# Shaping a Nanobody Interface Against an Archaeal DUF296 Protein

A helix-borne glutamate stands out in this site on an archaeal DUF296 domain-containing protein, a surface rich in basic and aromatic side chains. All structures and outcomes below were computed from predicted interfaces, not measured.

Target sequence: MRVEKCKSKFNVFFIRLDPGEEVITTLEKIAVENDIRFGFIFGIGAVKNVEIGYYTGKRYVRNRLYEFFEVTSLIGNISMLKDKPFVHCHITLGKESGEIIGGHLFKAEISYTMEIMIIATEQPILERKYDEKTKLNILS

Starting nanobody: QVQLVESGGGLVQAGGSLRLSCAASGSTISTYVIGWYRQAPGKQRELVAAIFRAGVTKYADSVKGRFTLSRDNAKNTVYLQMNSLKPEDTAVYYCNVEDYPAYWGQGTQVTVSS

This is the structural model for those sequences.
Amino acid sequence: MRVEKCKSKFNVFFIRLDPGEEVITTLEKIAVENDIRFGFIFGIGAVKNVEIGYYTGKRYVRNRLYEFFEVTSLIGNISMLKDKPFVHCHITLGKESGEIIGGHLFKAEISYTMEIMIIATEQPILERKYDEKTKLNILS
Amino acid sequence: QVQLVESGGGLVQAGGSLRLSCAASGSTISTYVIGWYRQAPGKQRELVAAIFRAGVTKYADSVKGRFTLSRDNAKNTVYLQMNSLKPEDTAVYYCNVEDYPAYWGQGTQVTVSS
């Protein structure tokens, strides 16, 4: 377990993503352009052409989804990986039926709009490093 | 499941150039942070360069200015352009996704003669 106390003020970014933009790459670009090294991500909206994953302990099982979805939650963080900002998000998706699916988010294209808040701080700065036990790059 | 195949290695004289390819199948390469690594005999595998999903790149100090990463999404491939090669660059070069560093391919041999 690791606990880090934040003593910095927060900078809050409100972001609207538009059709044709992709969630992960656009958030990563925003983090680079605004020098966001640590932050929390929250969002809602609508997406299509989604790829989500489930981690088995050895690999991700990836599912490609071509439907339109309501994003009932986007939750994640920004940390450092190999000296660059890295966006890590999980997503829950509402189908037309009302059924909910979700997982680790690899990509999602904006279908109509998406509204995202980033709560960023200058400290702590947490890096992701490979952990042999989990076989993932975890916060260290 | 993504599969990554390295190619483009060979024998080259010092000062020469090579272009390595990392071709992906089974998944879209732009959804990964892709790293190029190298391992010389008797040494630990080391990161050479990485390309992030938004296209930002990072280089090891020993290769900055000489090596350039690029990504061609239409070909689902990442390239490592290696210029001004030195004998010290001799190694087996591997590409890998940062999510699964434990699953290494065969790599591609680069040999730089003096």

Numbering is sequential along each chain, and mutated positions always belong to the binder. Initially, CDR1 lay against target R62 and K107, CDR2 met the glutamate, E28, and CDR3 reached target Y60 and Y130.

## 1. Positions 50, 53 and 98

The first round combined A to D at position 50, R to Y at 53 and E to W at 98, and was predicted to be strongly deleterious. No reliable pose emerged. Binder R53 and E98 had formed salt bridges with target E28 and K82, respectively, so lost charge pairing may have contributed.

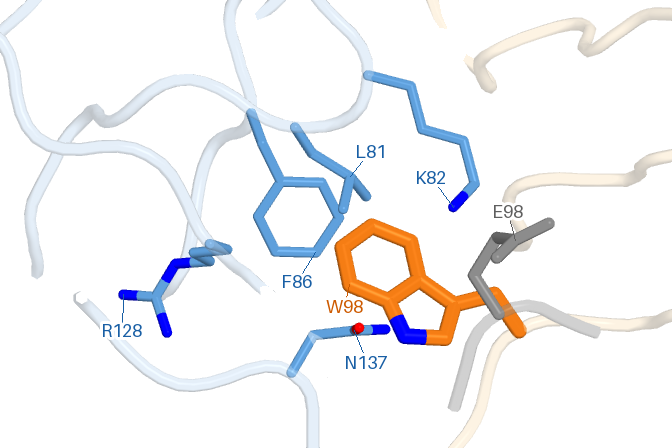
E to W at position 98, laid onto the earlier pose near target K82 and N137, with the old side chain gray, the new orange and target residues blue. These views use one predicted model apiece and draw its polar contacts as dashes; the text counts only contacts that most of the models share.

## 2. Positions 32, 53 and 103

With Y to N at position 32, R to S at 53 and Y to P at 103, the modelled interface deteriorated sharply. The binder could not be placed with confidence. Its Y32 had hydrogen-bonded to target R62, and its R53 had rested on target I24 and F86, perhaps beyond the reach of shorter replacements.

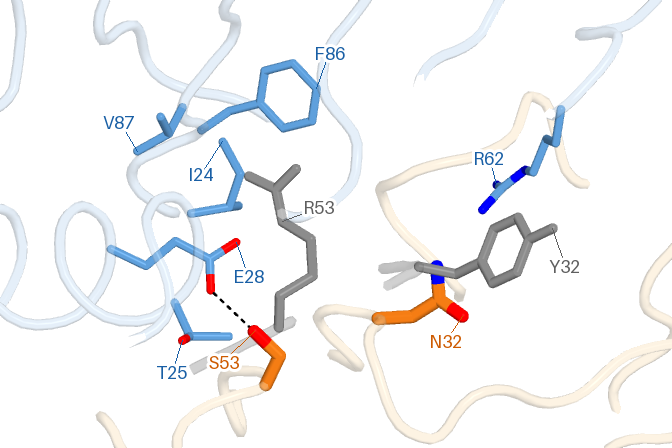
R to S at position 53 and Y to N at 32, with target E28, R62 and F86.

## 3. Positions 28, 58 and 100

Together, T to D at position 28, K to L at 58 and Y to H at 100 were predicted to boost binding. Binder D28 gained a salt bridge to target K107. L58 stayed against target K82 and K84, and H100 against target Y60, although both positions lost hydrogen bonds to the target backbone. Adding an acid and removing a lysine plausibly suited this basic surface. All three mutations were carried forward.

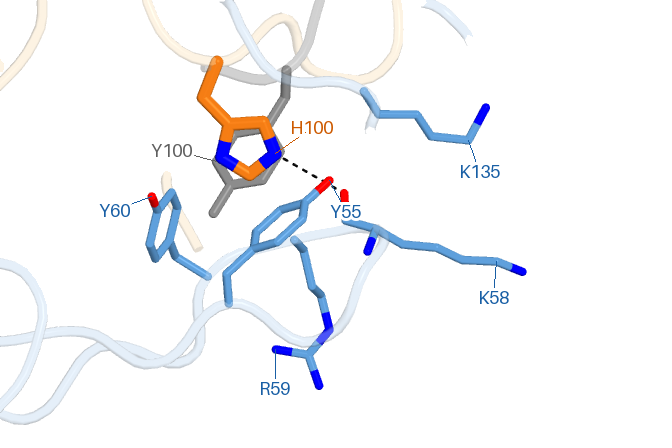
Y to H at position 100, beside target R59, Y60 and K135.

## 4. Positions 27, 52 and 53

Changing S to G at position 27, F to Y at 52 and R to L at 53 was predicted to be neutral against the best design so far. The pose shifted, and salt bridges to target E28 and K107 disappeared. New hydrogen bonds from binder Y52 and Y37 to the backbone of target P85 and K82 may have compensated. The mutations were not kept.

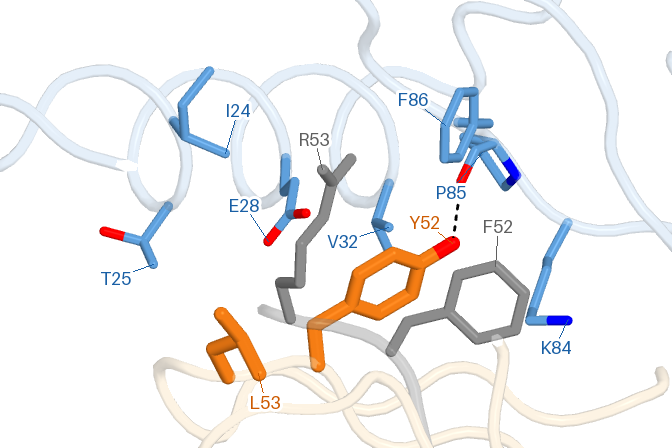
F to Y at position 52 and R to L at 53, near target E28 and P85.

## 5. Positions 31, 33 and 56

A much weaker binder was expected from T to Q at position 31 with V to W at both 33 and 56. The valines had contacted target F86, V32 and K84. Tryptophan may have been too bulky there, though no dependable pose was available to show it.

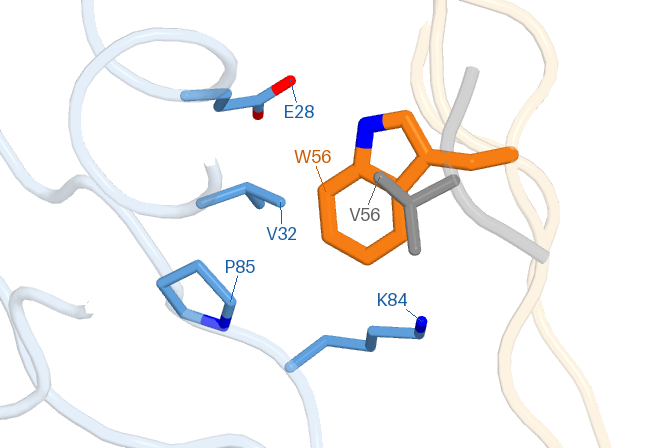
V to W at position 56, near target V32 and K84.

## 6. Positions 27, 53, 54 and 58

This round introduced S to R at position 27, R to E at 53, A to W at 54 and L to W at 58; the modelled interaction became far weaker. Placement was uncertain, but binder E53 could have repelled target E28, and W54 could have crowded the helix where alanine had fitted.

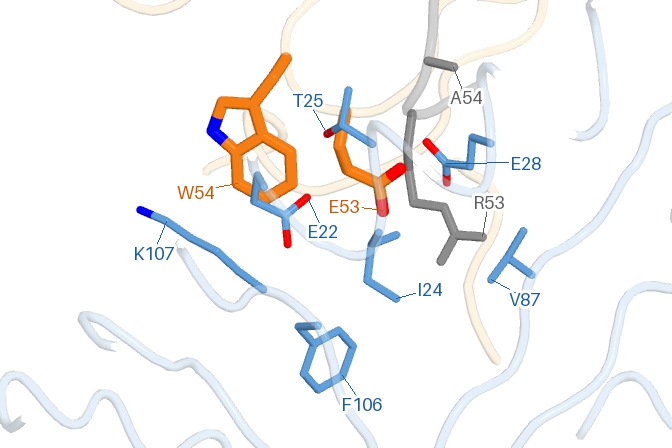
R to E at position 53 and A to W at 54, near target T25 and E28.

## 7. Positions 30, 32, 33 and 53

Mutating S to R at position 30, Y to W at 32, V to I at 33 and R to N at 53 was predicted to diminish binding greatly. No convincing arrangement was found. Former contacts with target R62, F86 and E28 were all at stake, leaving the cause unresolved.

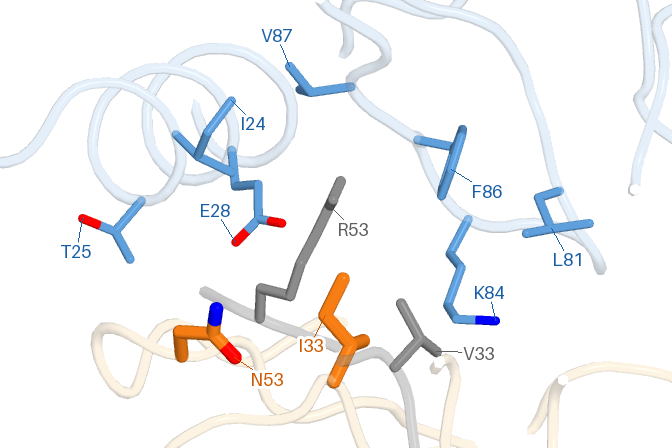
R to N at position 53 and V to I at 33, with target E28, L81 and F86.

## 8. Positions 28, 53, 99 and 100

The modelled interface deteriorated severely after D to W at position 28, R to K at 53, D to M at 99 and H to M at 100. The pose was unresolved. The acid paired with target K107 was gone, and lysine, though positive, may not have reproduced arginine's simultaneous bonding to target E28 and the V87 backbone.

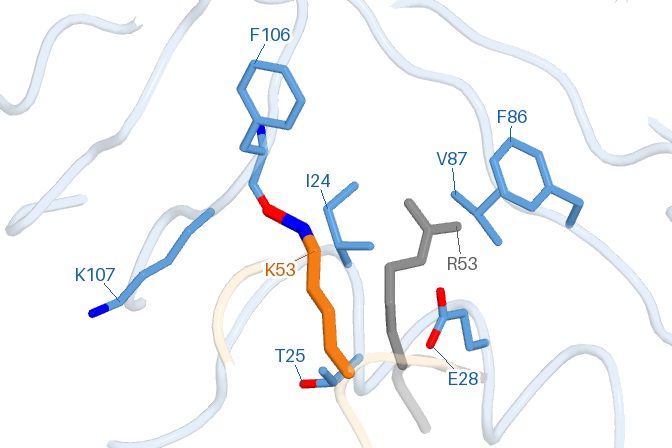
R to K at position 53, with target E28, F86 and V87.

## 9. Positions 27, 32 and 52

The mutations S to Y at position 27, Y to R at 32 and F to W at 52 were predicted to be highly deleterious. Without a trustworthy pose, repulsion between binder R32 and target R62 remained a conjecture, as did crowding where binder F52 had met target L81 and K84.

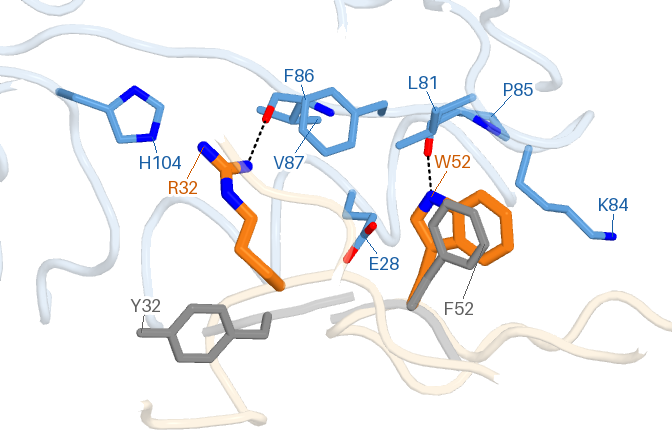
F to W at position 52 and Y to R at 32, with target L81, K84 and F86.

## 10. Positions 30, 52, 56 and 101

With S to D at position 30, F to Y at 52, V to I at 56 and P to G at 101, the modelled interface improved. Binder D30 formed a salt bridge with target K107, where serine had made no lasting contact. The Y52 hydroxyl bonded to the backbone of target L81, which phenylalanine's ring could not do. I56 remained against target V32 and K84, while G101 only grazed target Y130. The new polar contacts probably helped, and all four mutations were retained.

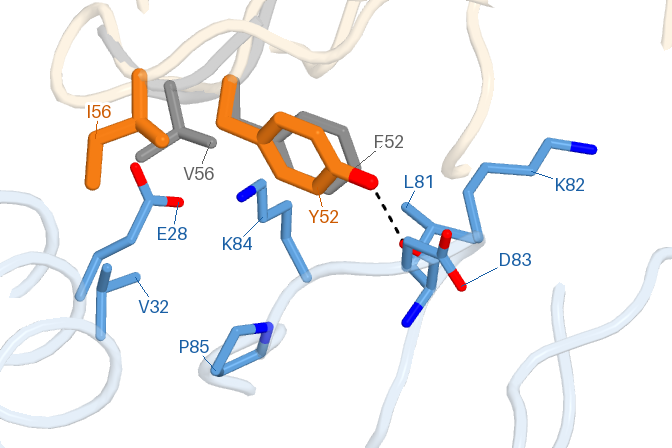
F to Y at position 52 and V to I at 56, near target V32, L81 and K84.

## 11. Position 53

Alone, R to F at position 53 was expected to give a far weaker binder. Arginine had paired with target E28, bonded to the V87 backbone and lain against I24 and F86. Phenylalanine merely brushed E28, and the pose moved. Losing those contacts probably caused the decline, although leucine had been tolerated alongside other mutations in round 4.

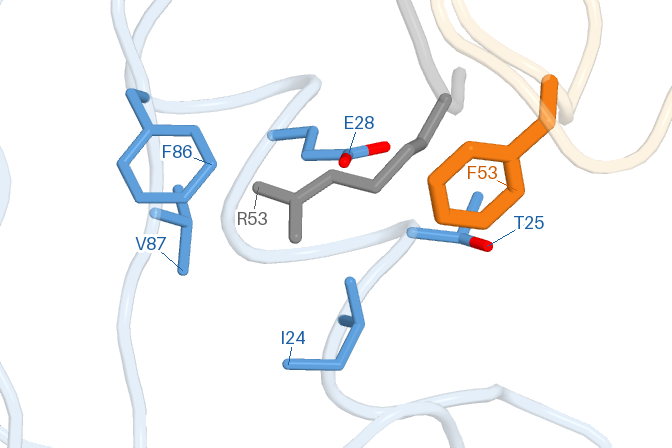
R to F at position 53, near target I24, E28 and V87.

## 12. Positions 33, 57 and 102

The modelled interaction weakened with V to I at position 33, T to I at 57 and A to T at 102. Binder T102 gained packing against target Y130, but positions 33 and 52 both lost theirs against target L81. The larger I33 may have disturbed that fit.

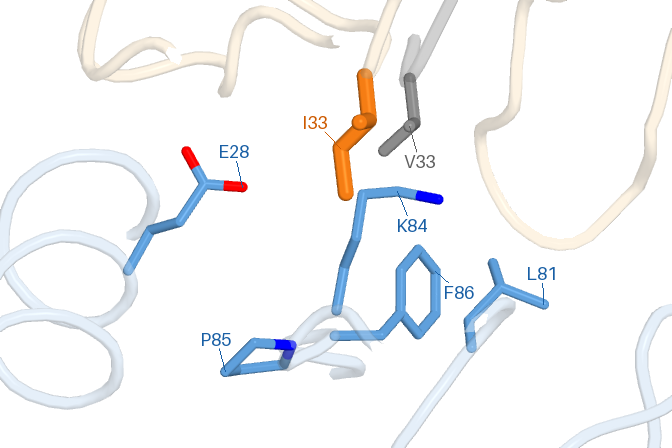
V to I at position 33, beside target L81, K84 and F86.

## 13. Positions 32, 56, 58 and 99

Combining Y to S at position 32, I to L at 56, L to Y at 58 and D to S at 99 was predicted to diminish binding markedly. The serines scarcely reached target R62 and F86, and positions 56 and 58 no longer rested on target K84. Thinner contact across all three loops was a likely cause.

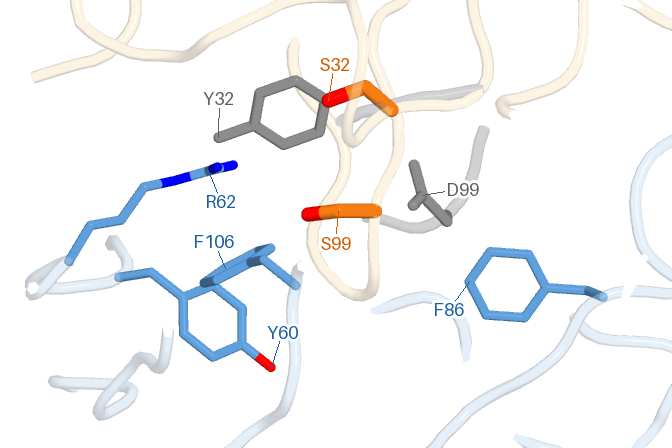
D to S at position 99 and Y to S at 32, near target R62 and F86, with the old binder laid onto the new pose.

## 14. Position 34

The single mutation I to V at position 34 was predicted to be beneficial. Neither residue touched the target consistently, so the effect was presumably indirect. Binder V33 gained contact with target K82, and Y52 bonded to the backbone of target K82 and K84, while binder L58, E98 and D99 each gave up contact. Valine was carried forward.

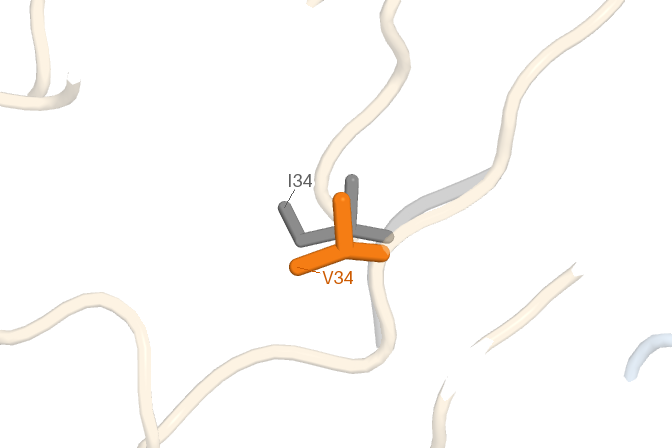
I to V at position 34, with no target residue near enough to draw.

## 15. Positions 54, 100 and 102

After A to S at position 54, H to Y at 100 and A to E at 102, the modelled interface deteriorated greatly. Binder S54 added a hydrogen bond to target E28, and E102 a salt bridge to target K82. However, Y100 lacked histidine's side-chain bonds to target Y60 and the N137 backbone, and binder V33 and Y37 lost interactions with target K82. These losses may have outweighed the gains.

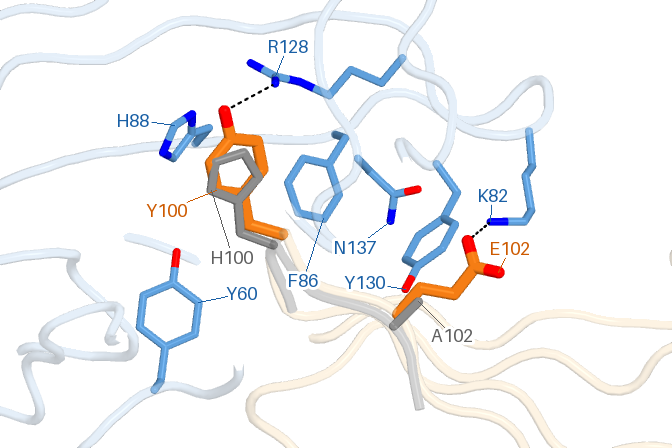
H to Y at position 100 and A to E at 102, with target Y60, K82 and N137.

## What the predictions favor

The best design overall came from round 14 and was expected to be a far stronger binder than the starting nanobody. It carried D28, D30, V34, Y52, I56, L58, H100 and G101.

Final sequence: QVQLVESGGGLVQAGGSLRLSCAASGSDIDTYVVGWYRQAPGKQRELVAAIYRAGITLYADSVKGRFTLSRDNAKNTVYLQMNSLKPEDTAVYYCNVEDHGAYWGQGTQVTVSS

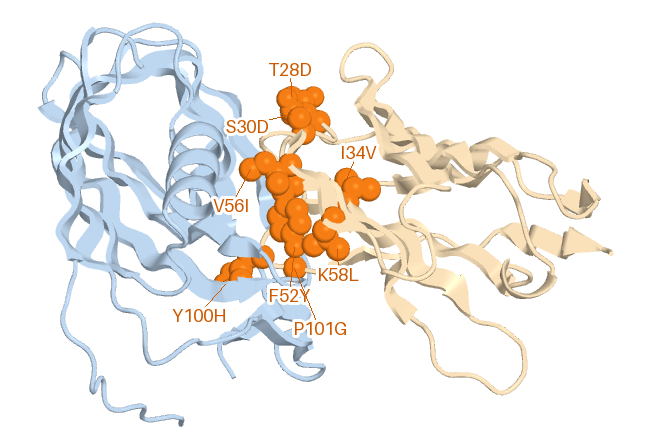
The final complex, with the target pale blue, the binder pale orange and side chains differing from the start as orange spheres.

The predictions favor arginine at binder position 53, facing target E28, and valine over isoleucine at 34. Only these preferences were isolated; the rest are inferred from combined mutations.

In CDR1, acids at 28 and 30 suit target K107, while T31 and Y32 hydrogen-bond to target R62. The target stretch from L81 to F86 suits a hydrogen-bonding tyrosine at 52, a compact valine at 33, aliphatic residues at 56 and 58, and an acid at 98. Histidine at 100 offers both packing and hydrogen bonds among target Y60, R128 and N137.

The predictions argue against phenylalanine at 53, and against combinations that replace Y32 or enlarge positions 33 or 54. Even a new salt bridge need not improve the modelled interface when existing contacts are lost with it.